# Substitutions in a minibinder directed at ScpB

The target was ScpB from Actinomycetes, a subunit of the SMC-Scp complex that organizes bacterial chromosomes. The site comprised helices and loops bearing nonpolar side chains alongside several charged ones.

Target sequence: MSESTQAPRSSRLDRLLGLTSTTQPGQAGTSATEPLFEQGSLSAVPDTQLRAAAEAVLIVADEPVTTAALAEALGIEEDETEALLESLAAEYEGRGPDGEGTAAPRGFVLRRAAGGWRLASAPLFHDLVERFVIGGATSRLSQAALETLAVIAYRQPVTRGRVAAVRGVNVDGVVRTLHARGLIEEAGQEPSGAYLYRTTREFLEFLGLDSLDELPPLAPYLPDASALAEIDDEAGERAADTTHRRSHA

Starting binder sequence: MSKKKEKILKELEKIIKKFGKEMKKIKEKHGIEGDDVNSDEMDEKDAFNFLGLKIFSEEAEDMIDEILSQ

Computed backbone of the complex, before any changes:
């Protein structure tokens, strides 16, 4: 188990401070001098609808949504957005706005993933959801899903855009299916903001493998060369350079 | 330069040949002759391995084509 330096960044402390983030003096001064473009959009929704608007964005998002992106969409400050998200997460776990656990937990949770926020099915219902996603009787993936899964397995950590480029087709539906079955997960972000995907422990179980090292040795043009001695022919050890010089148009 | 390119091309061709050989073994194991592999006839591990070999072999071929077009 890796210990992240973000462990103390638990949202609980920020929830206690959420009441102060909307009262900063800058609001009084800036609104008098410079109106922003944001007026008249969905982000101009009354404060009483901000929770519903956040939910609307979160439910359509296929990847984790950063606090900054949601704040921009809602037209509020990032501190306000963080407090809103923490409050929603507590609500979905059955805790009221004050943190008491008197409400029924939802069938979904809002959690941090790869530097953003993501709706996911509640862990309590994992087996039910898995059976529903695979249609009850069969665990067999389609050919399109297996092809996409193979690209992720050998290129991980890899963005959805790069997977689509290798596949030559849109992969959104297949990625959603692979994610819902727990075979892939978000593993971070590139500096561009694009999420990276990797395979999971469930992927290894799906194929009956003990580790990724048991996959066929495709590493010749992926710098996973520790598994392939033949690529270590000495002259021209620029295989990673060669792949970086390729441009897909 | 061109010596580097020749070495890279040779390595890519070696990879394509190796992958094609492994793909052929999987097809023979399941009695399949065509290019359109019916993955429903294979166990999922063999289908995954076959499709992975196919996709990356095609990517290697694309790399060769790009290098030769320079």
């Amino acid at each position: 188990m890796s210990e992240s330096t973000q462990a103390p960044r638990s949202s609980r402390l920020d929830r206690l401070l959420g009441l102060t983030s909307t009262t900063q003096p800058g609001q009084a001064g800036t609104s008098a001098t410079e109106p922003l473009f944001e007026q008249g959009s969905l982000s101009a929704v009354p404060d009483t609808q901000l929770r519903a608007a956040a939910e609307a964005v979160l439910i359509v998002a296929d990847e984790p949504v950063t606090t900054a992106a949601l704040a921009e969409a809602l037209g509020i400050e990032e501190d306000e957005t963080e407090a809103l998200l923490e409050s929603l997460a507590a609500e979905y776990e059955g805790r009221g706005p004050d943190g008491e656990g008197t409400a029924a937990p939802r069938g979904f949770v809002l959690r941090r993933a790869a530097g953003g926020w993501r709706l996911a099915s509640a862990p309590l219902f994992h087996d039910l959801v898995e059976r529903f996603v695979i249609g009850g009787a069969t665990s067999r993936l389609s050919q399109a899903a297996l092809e996409t899964l193979a690209v992720i397995a050998y290129r991980q950590p890899v963005t959805r855009g790069r997977v689509a480029a290798v596949r030559g087709v849109n992969v959104d539906g297949v990625v959603r299916t692979l994610h819902a079955r727990g075979l892939i997960e978000e593993a971070g972000q590139e500096p561009s903001g694009a999420y990276l995907y990797r395979t999971t422990r469930e992927f290894l179980e799906f194929l009956g493998l003990d580790s990724l090292d048991e996959l066929p040795p495709l590493a010749p043009y992926l710098p996973d060369a520790s598994a392939l001695a033949e690529i270590d022919d000495e002259a021209g050890e620029r295989a990673a350079d060669t792949t970086h010089r390729r441009s897909h148009a | 330069m061109s010596k580097k390119k020749e070495k890279i091309l040779k390595e890519l061709e070696k990879i394509i040949k190796k992958f094609g050989k492994e793909m052929k073994k999987i097809k023979e194991k399941h009695g399949i002759e065509g290019d359109d592999v019916n993955s429903d006839e294979m166990d999922e591990k063999d289908a995954f391995n076959f499709l992975g070999l196919k996709i990356f072999s095609e990517e290697a071929e694309d790399m060769i084509d790009e290098i030769l077009s320079q």

The binder had 70 residues, with two helices joined by a loop. Residues cited with numbers up to 70 belong to the binder, and higher numbers to the target. All structures and changes in binding were computed, and none was observed experimentally.

## 1. Position 52

The first variant changed G to A at position 52, in the second helix, where glycine only grazed target A150 and L218. Binding was predicted to be tighter, and the variant became the template, the best design so far and the basis for further substitutions. Alanine packed against target Y154. Its methyl group probably filled a small gap and may also have steadied the helix.

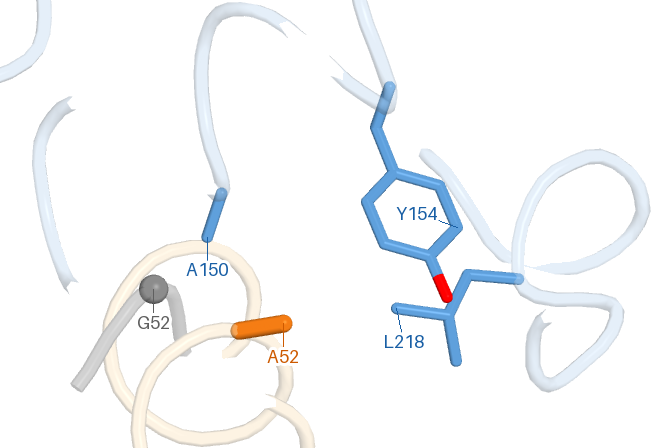
G to A at position 52 beside target A150, Y154 and L218, with the old residue gray, the new orange and the target's residues blue. These views use one predicted model apiece and draw its polar contacts as dashes; the text goes by what most predictions agree on, which may be fewer bonds.

## 2. Positions 4, 18, 47 and 63

This variant combined K to A at position 4, K to I at 18, A to S at 47 and M to R at 63. K4 and A47 had made marginal contacts, K18 had rested on target Y221, and M63 on P223 and L228. The predicted consequence for complex formation was a loss, and the template was kept. The binder shifted, and although I18 still met Y221, R63 only brushed L228 and D232. Putting a charge on a nonpolar patch was a plausible cause, though not an isolated one.

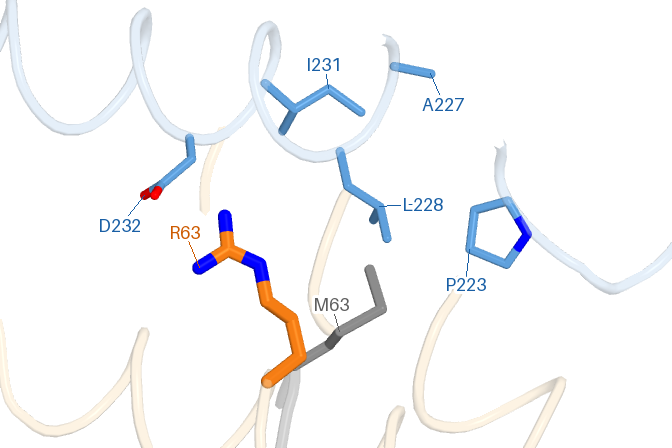
M to R at position 63, near target P223, L228 and D232.

## 3. Position 48

The substitution F to Y at position 48 altered a ring surrounded by target L149, A150, A153, Y154, F203, L207 and L215. Modelled engagement of the target waned sharply, so the template stood. Tyrosine stayed in the pocket but lost A153 and Y154 and gained L146 as the binder moved. This hydrophobic cavity probably accommodated the added hydroxyl poorly.

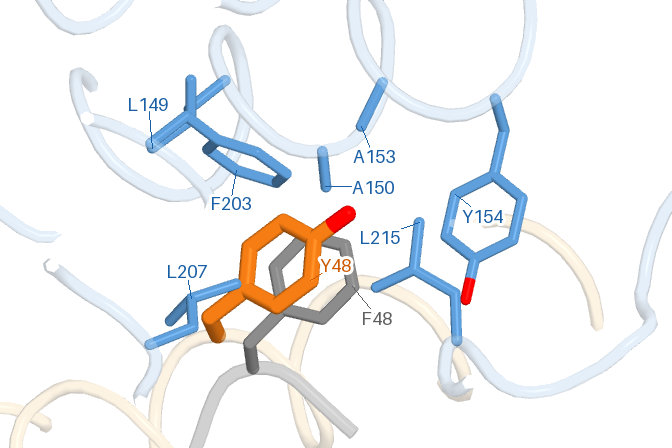
F to Y at position 48, among target L149, Y154, F203 and L207.

## 4. Position 42

In the loop, M to L at position 42 replaced a residue whose backbone hydrogen-bonded to target R140. Predicted recognition was about equal to that of the template, which was retained. Leucine made the same bond, as expected of a main-chain contact.

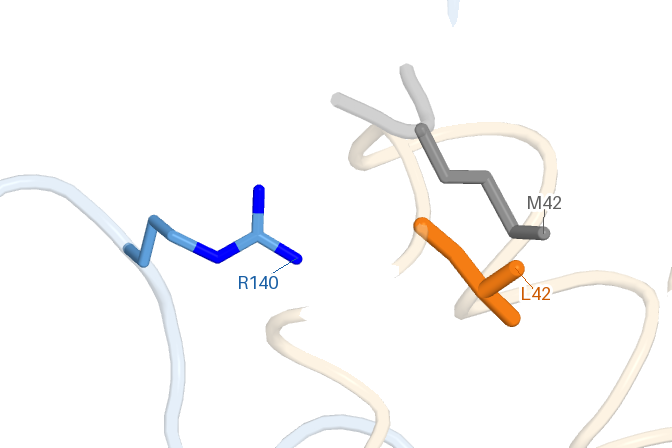
M to L at position 42, beside target R140.

## 5. Positions 5, 15, 18 and 69

The substitutions were K to L at position 5, I to N at 15, K to L at 18 and S to E at 69. K5 had touched target E234, I15 and K18 had lain against Y221, and the S69 backbone had bonded to S247. Predicted binding was on par with the template, which remained. L5 added I231 and A235, N15 and L18 kept Y221, with N15 also bonding to its backbone, and E69 had no lasting partner. These changes were either minor or offset one another.

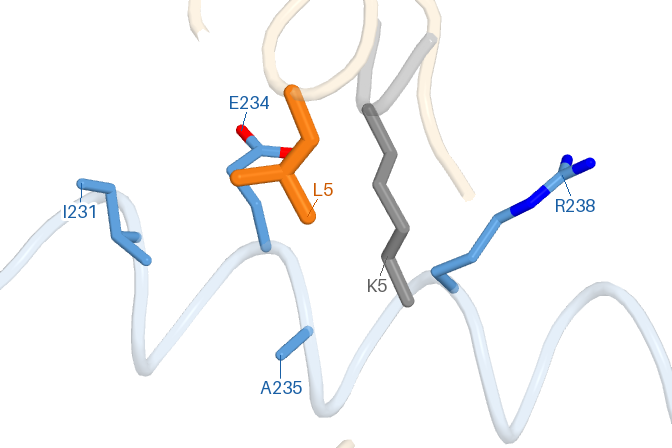
K to L at position 5, near target I231, E234 and A235.

## 6. Positions 4, 40, 54 and 56

This variant carried K to N at position 4, D to Q at 40, K to R at 54 and F to Y at 56. K4 and D40 had scarcely reached the target, K54 had paired with E147, and F56 had packed against Y154, R155, L218 and L222. Complex formation showed a computed loss, and the variant was dropped. The binder shifted, R54 preserved the salt bridge, and Y56 hydrogen-bonded to R155 but left L218. The new bond may not have repaid the lost packing, although no single substitution could be blamed.

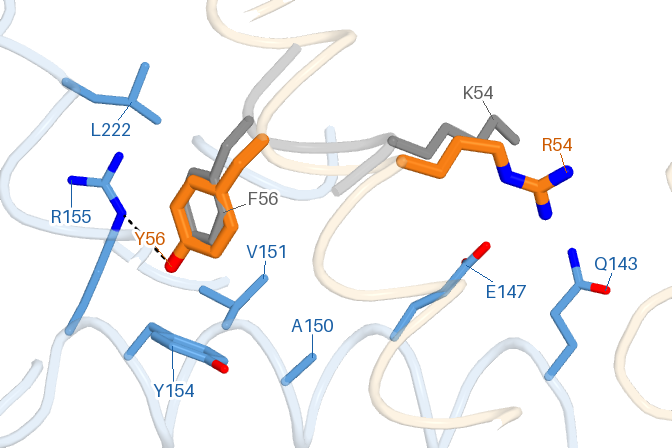
F to Y at position 56 and K to R at 54, with target E147, Y154, R155 and L222.

## 7. Position 55

The substitution I to V at position 55 shortened a side chain lying against target E147 and V151. Predicted engagement intensified, and this variant became the template. Valine kept both contacts, while binder F56 gained V151 and E59 gained V166; F48 lost A153 and F56 lost L218. The smaller residue may have let the helix settle more favorably.

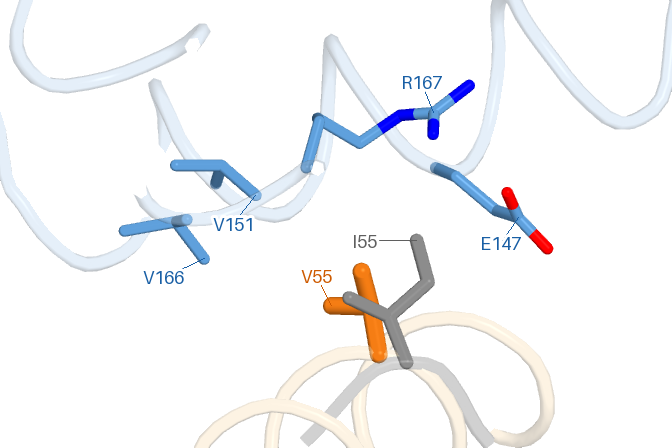
I to V at position 55, near target E147, V151 and V166.

## 8. Positions 18, 39, 52 and 54

Here K to D at position 18 accompanied S to N at 39, A to D at 52 and K to M at 54. The old residues had contacted target Y221, R140, Y154 and E147, respectively. Predicted recognition was far poorer than in the template, which was kept. The binder could not be placed reliably, leaving its contacts unknown. Burying a carboxylate at position 52 was a plausible cause, as was removing the K54 salt bridge.

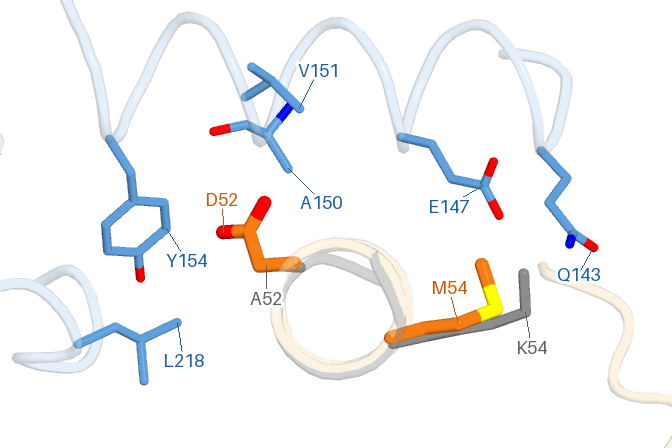
A to D at position 52 and K to M at 54, laid onto the template's pose near target E147, A150 and Y154.

## 9. Position 1

The substitution M to Y at position 1 replaced a terminal residue without a stable target contact. Binding was predicted to be about as tight as before, and the template stayed. Tyrosine likewise found no partner, which probably explained the result.

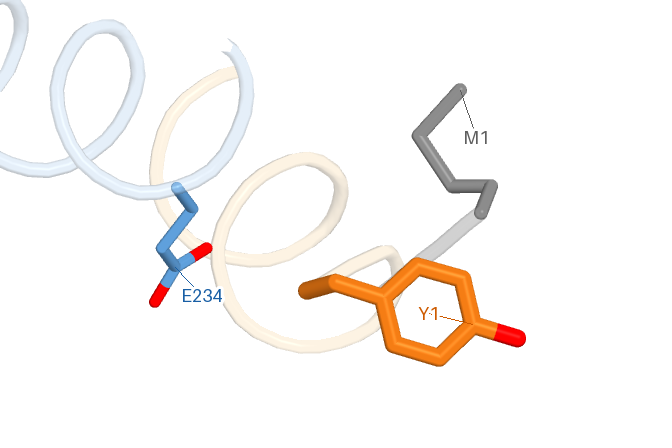
M to Y at position 1 with target E234, the old binder superimposed on the new pose.

## 10. Position 5

The substitution K to D at position 5 reversed a charge that had no persistent target partner in this template. It made essentially no predicted difference to complex formation and was not adopted. Aspartate also stayed free, suggesting that charge mattered little there.

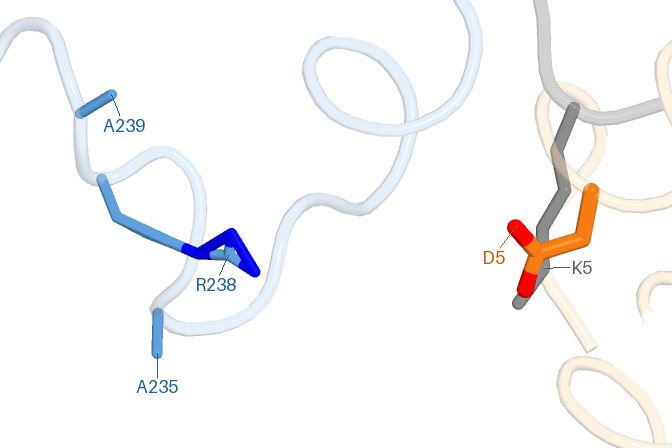
K to D at position 5, with target A235, R238 and A239.

## 11. Positions 1, 59, 61 and 63

This variant combined M to H at position 1, E to L at 59, E to I at 61 and M to L at 63. M1 and E61 had lacked stable contacts, E59 had formed a salt bridge with target R155 and touched V166 and P223, and M63 had rested on P223 and L228. Modelled engagement waned, and the template was retained. L59 merely skimmed R155 and V166, and the other new residues held no contact. Losing the salt bridge, the methionine packing or both was probably responsible.

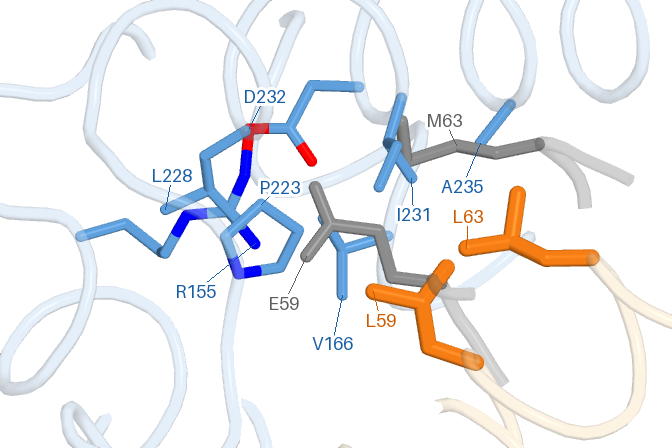
E to L at position 59 and M to L at 63, with target R155, V166, P223 and L228.

## 12. Position 5

The substitution K to P at position 5 again replaced the unengaged lysine. Computed recognition roughly equalled that of the template, which was kept. Proline made no stable contact either. It usually disrupts helices, but was probably tolerated so near the start of one.

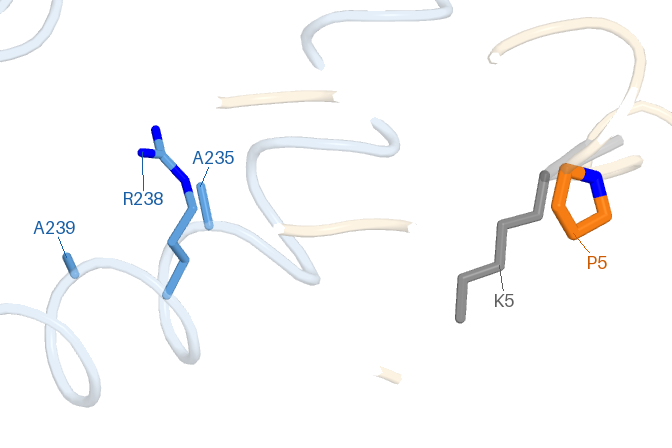
K to P at position 5, with target A235, R238 and A239.

## 13. Positions 30, 39, 41 and 52

The substitutions were H to Y at position 30, S to L at 39, E to D at 41 and A to I at 52. H30 and E41 had lacked target partners, the S39 backbone had bonded to R140, and A52 had met Y154. Binding was predicted to be far looser, and the variant was discarded. No reliable placement emerged. Isoleucine may have overfilled the space that suited alanine, although this variant, like variant 8, also altered position 39.

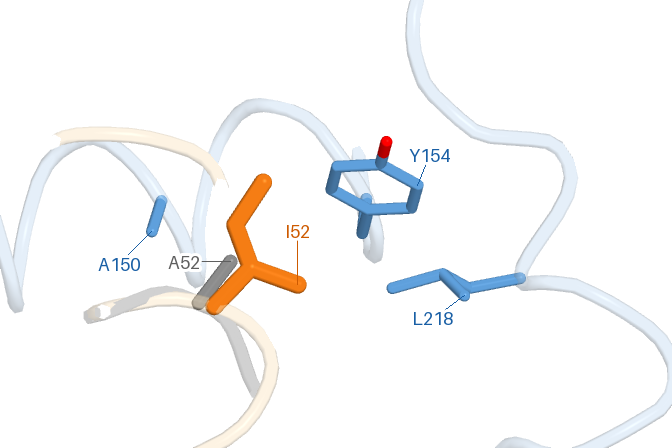
A to I at position 52, beside target A150, Y154 and L218.

## 14. Positions 48, 53, 61 and 70

Here F to Y at position 48 came with L to F at 53, E to Y at 61 and Q to L at 70. F48 had filled the hydrophobic pocket and L53 had touched target L218, while E61 and Q70 had been free. The predicted consequence was a large loss in complex formation, so the template stood. The binder sat differently, with Y48 outside the pocket and bonded to the backbone of R140 and L141. F53 and Y61 had no partners, and L70 reached L228. Given variant 3, the tyrosine at 48 could alone have accounted for the loss.

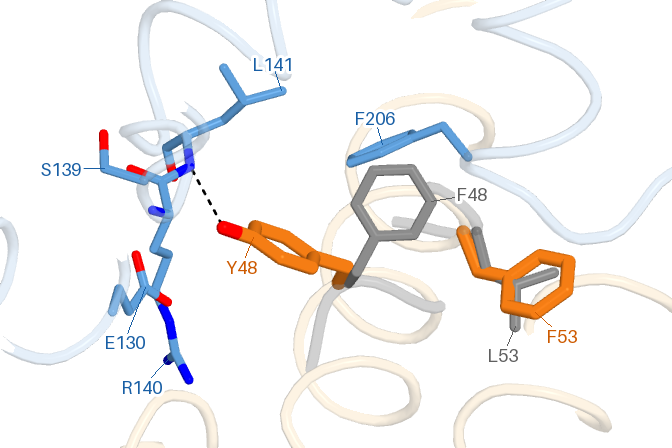
F to Y at position 48 and L to F at 53, with target R140, L141 and F206 and the old binder superimposed on the new pose.

## 15. Positions 4, 9, 15 and 54

This variant carried K to R at position 4, L to N at 9, I to V at 15 and K to N at 54. K4 and K54 had formed salt bridges with target E234 and E147, I15 had touched Y221, and L9 had no partner. Predicted engagement persisted largely unchanged, and the template was kept. R4 paired with E230, N9 stayed free, V15 retained Y221 and N54 only grazed E147. The K54 salt bridge therefore seemed dispensable, unless another substitution compensated.

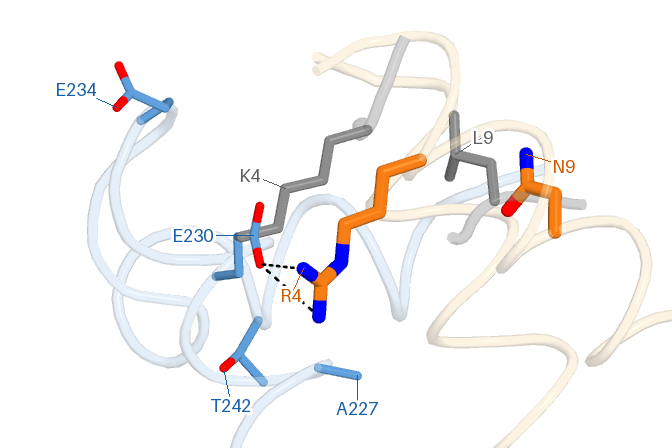
K to R at position 4 and L to N at 9, with target E230 and E234.

## 16. Positions 19, 30, 35 and 50

The substitutions were F to Y at position 19, H to Y at 30, D to K at 35 and F to Y at 50. Only F19 had held steady target contacts, with L218 and Y221. Predicted recognition improved over the template, and all four were carried forward. Y19 packed against L218 and hydrogen-bonded to its backbone, while the other three remained unengaged. The binder shifted, bringing K5 onto target I231 and releasing N38 from R140 and L141. The new hydrogen bond was the most direct explanation, but was not tested alone.

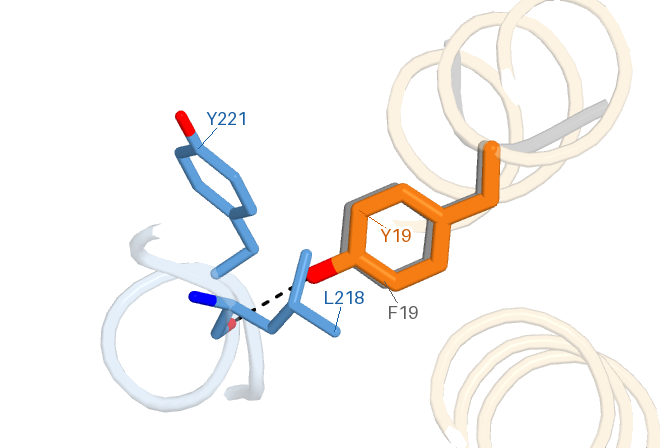
F to Y at position 19, beside target L218 and Y221.

## The resulting design and the target's preferences

Variant 16 was the best overall, with predicted binding far better than at the start. It carried Y19, Y30, K35, Y50, A52 and V55.

Final binder sequence: MSKKKEKILKELEKIIKKYGKEMKKIKEKYGIEGKDVNSDEMDEKDAFNYLALKVFSEEAEDMIDEILSQ

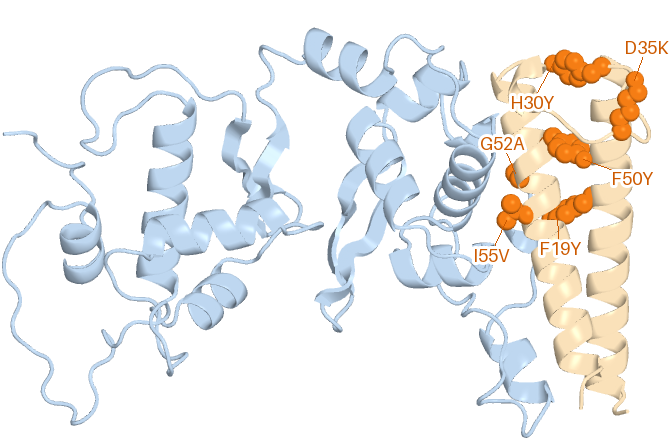
The final complex, with the target pale blue, the binder pale orange and side chains that differ from the start as orange spheres.

The predictions favored an interface carried by the binder's second helix. It centered on phenylalanine at position 48, in the pocket lined by target L149, F203 and L207, supported by nonpolar L51, L53 and F56. Compact side chains suited the positions among them, with alanine preferred to glycine at 52 and valine to isoleucine at 55. Combined substitutions gave more tentative support to glutamate at 59 opposite target R155, methionine at 63 against P223 and L228, and tyrosine at 19 reaching the L218 backbone. Target R140 was held by binder E44 and the loop backbone at positions 39 and 42.

The predictions argued most clearly against tyrosine at position 48. Less certainly, they disfavored charged or bulky residues at 52, replacement of S39, E59 or M63, and tyrosine at 56. Positions 1, 5 and 42 tolerated the substitutions tried, without a predicted gain in binding.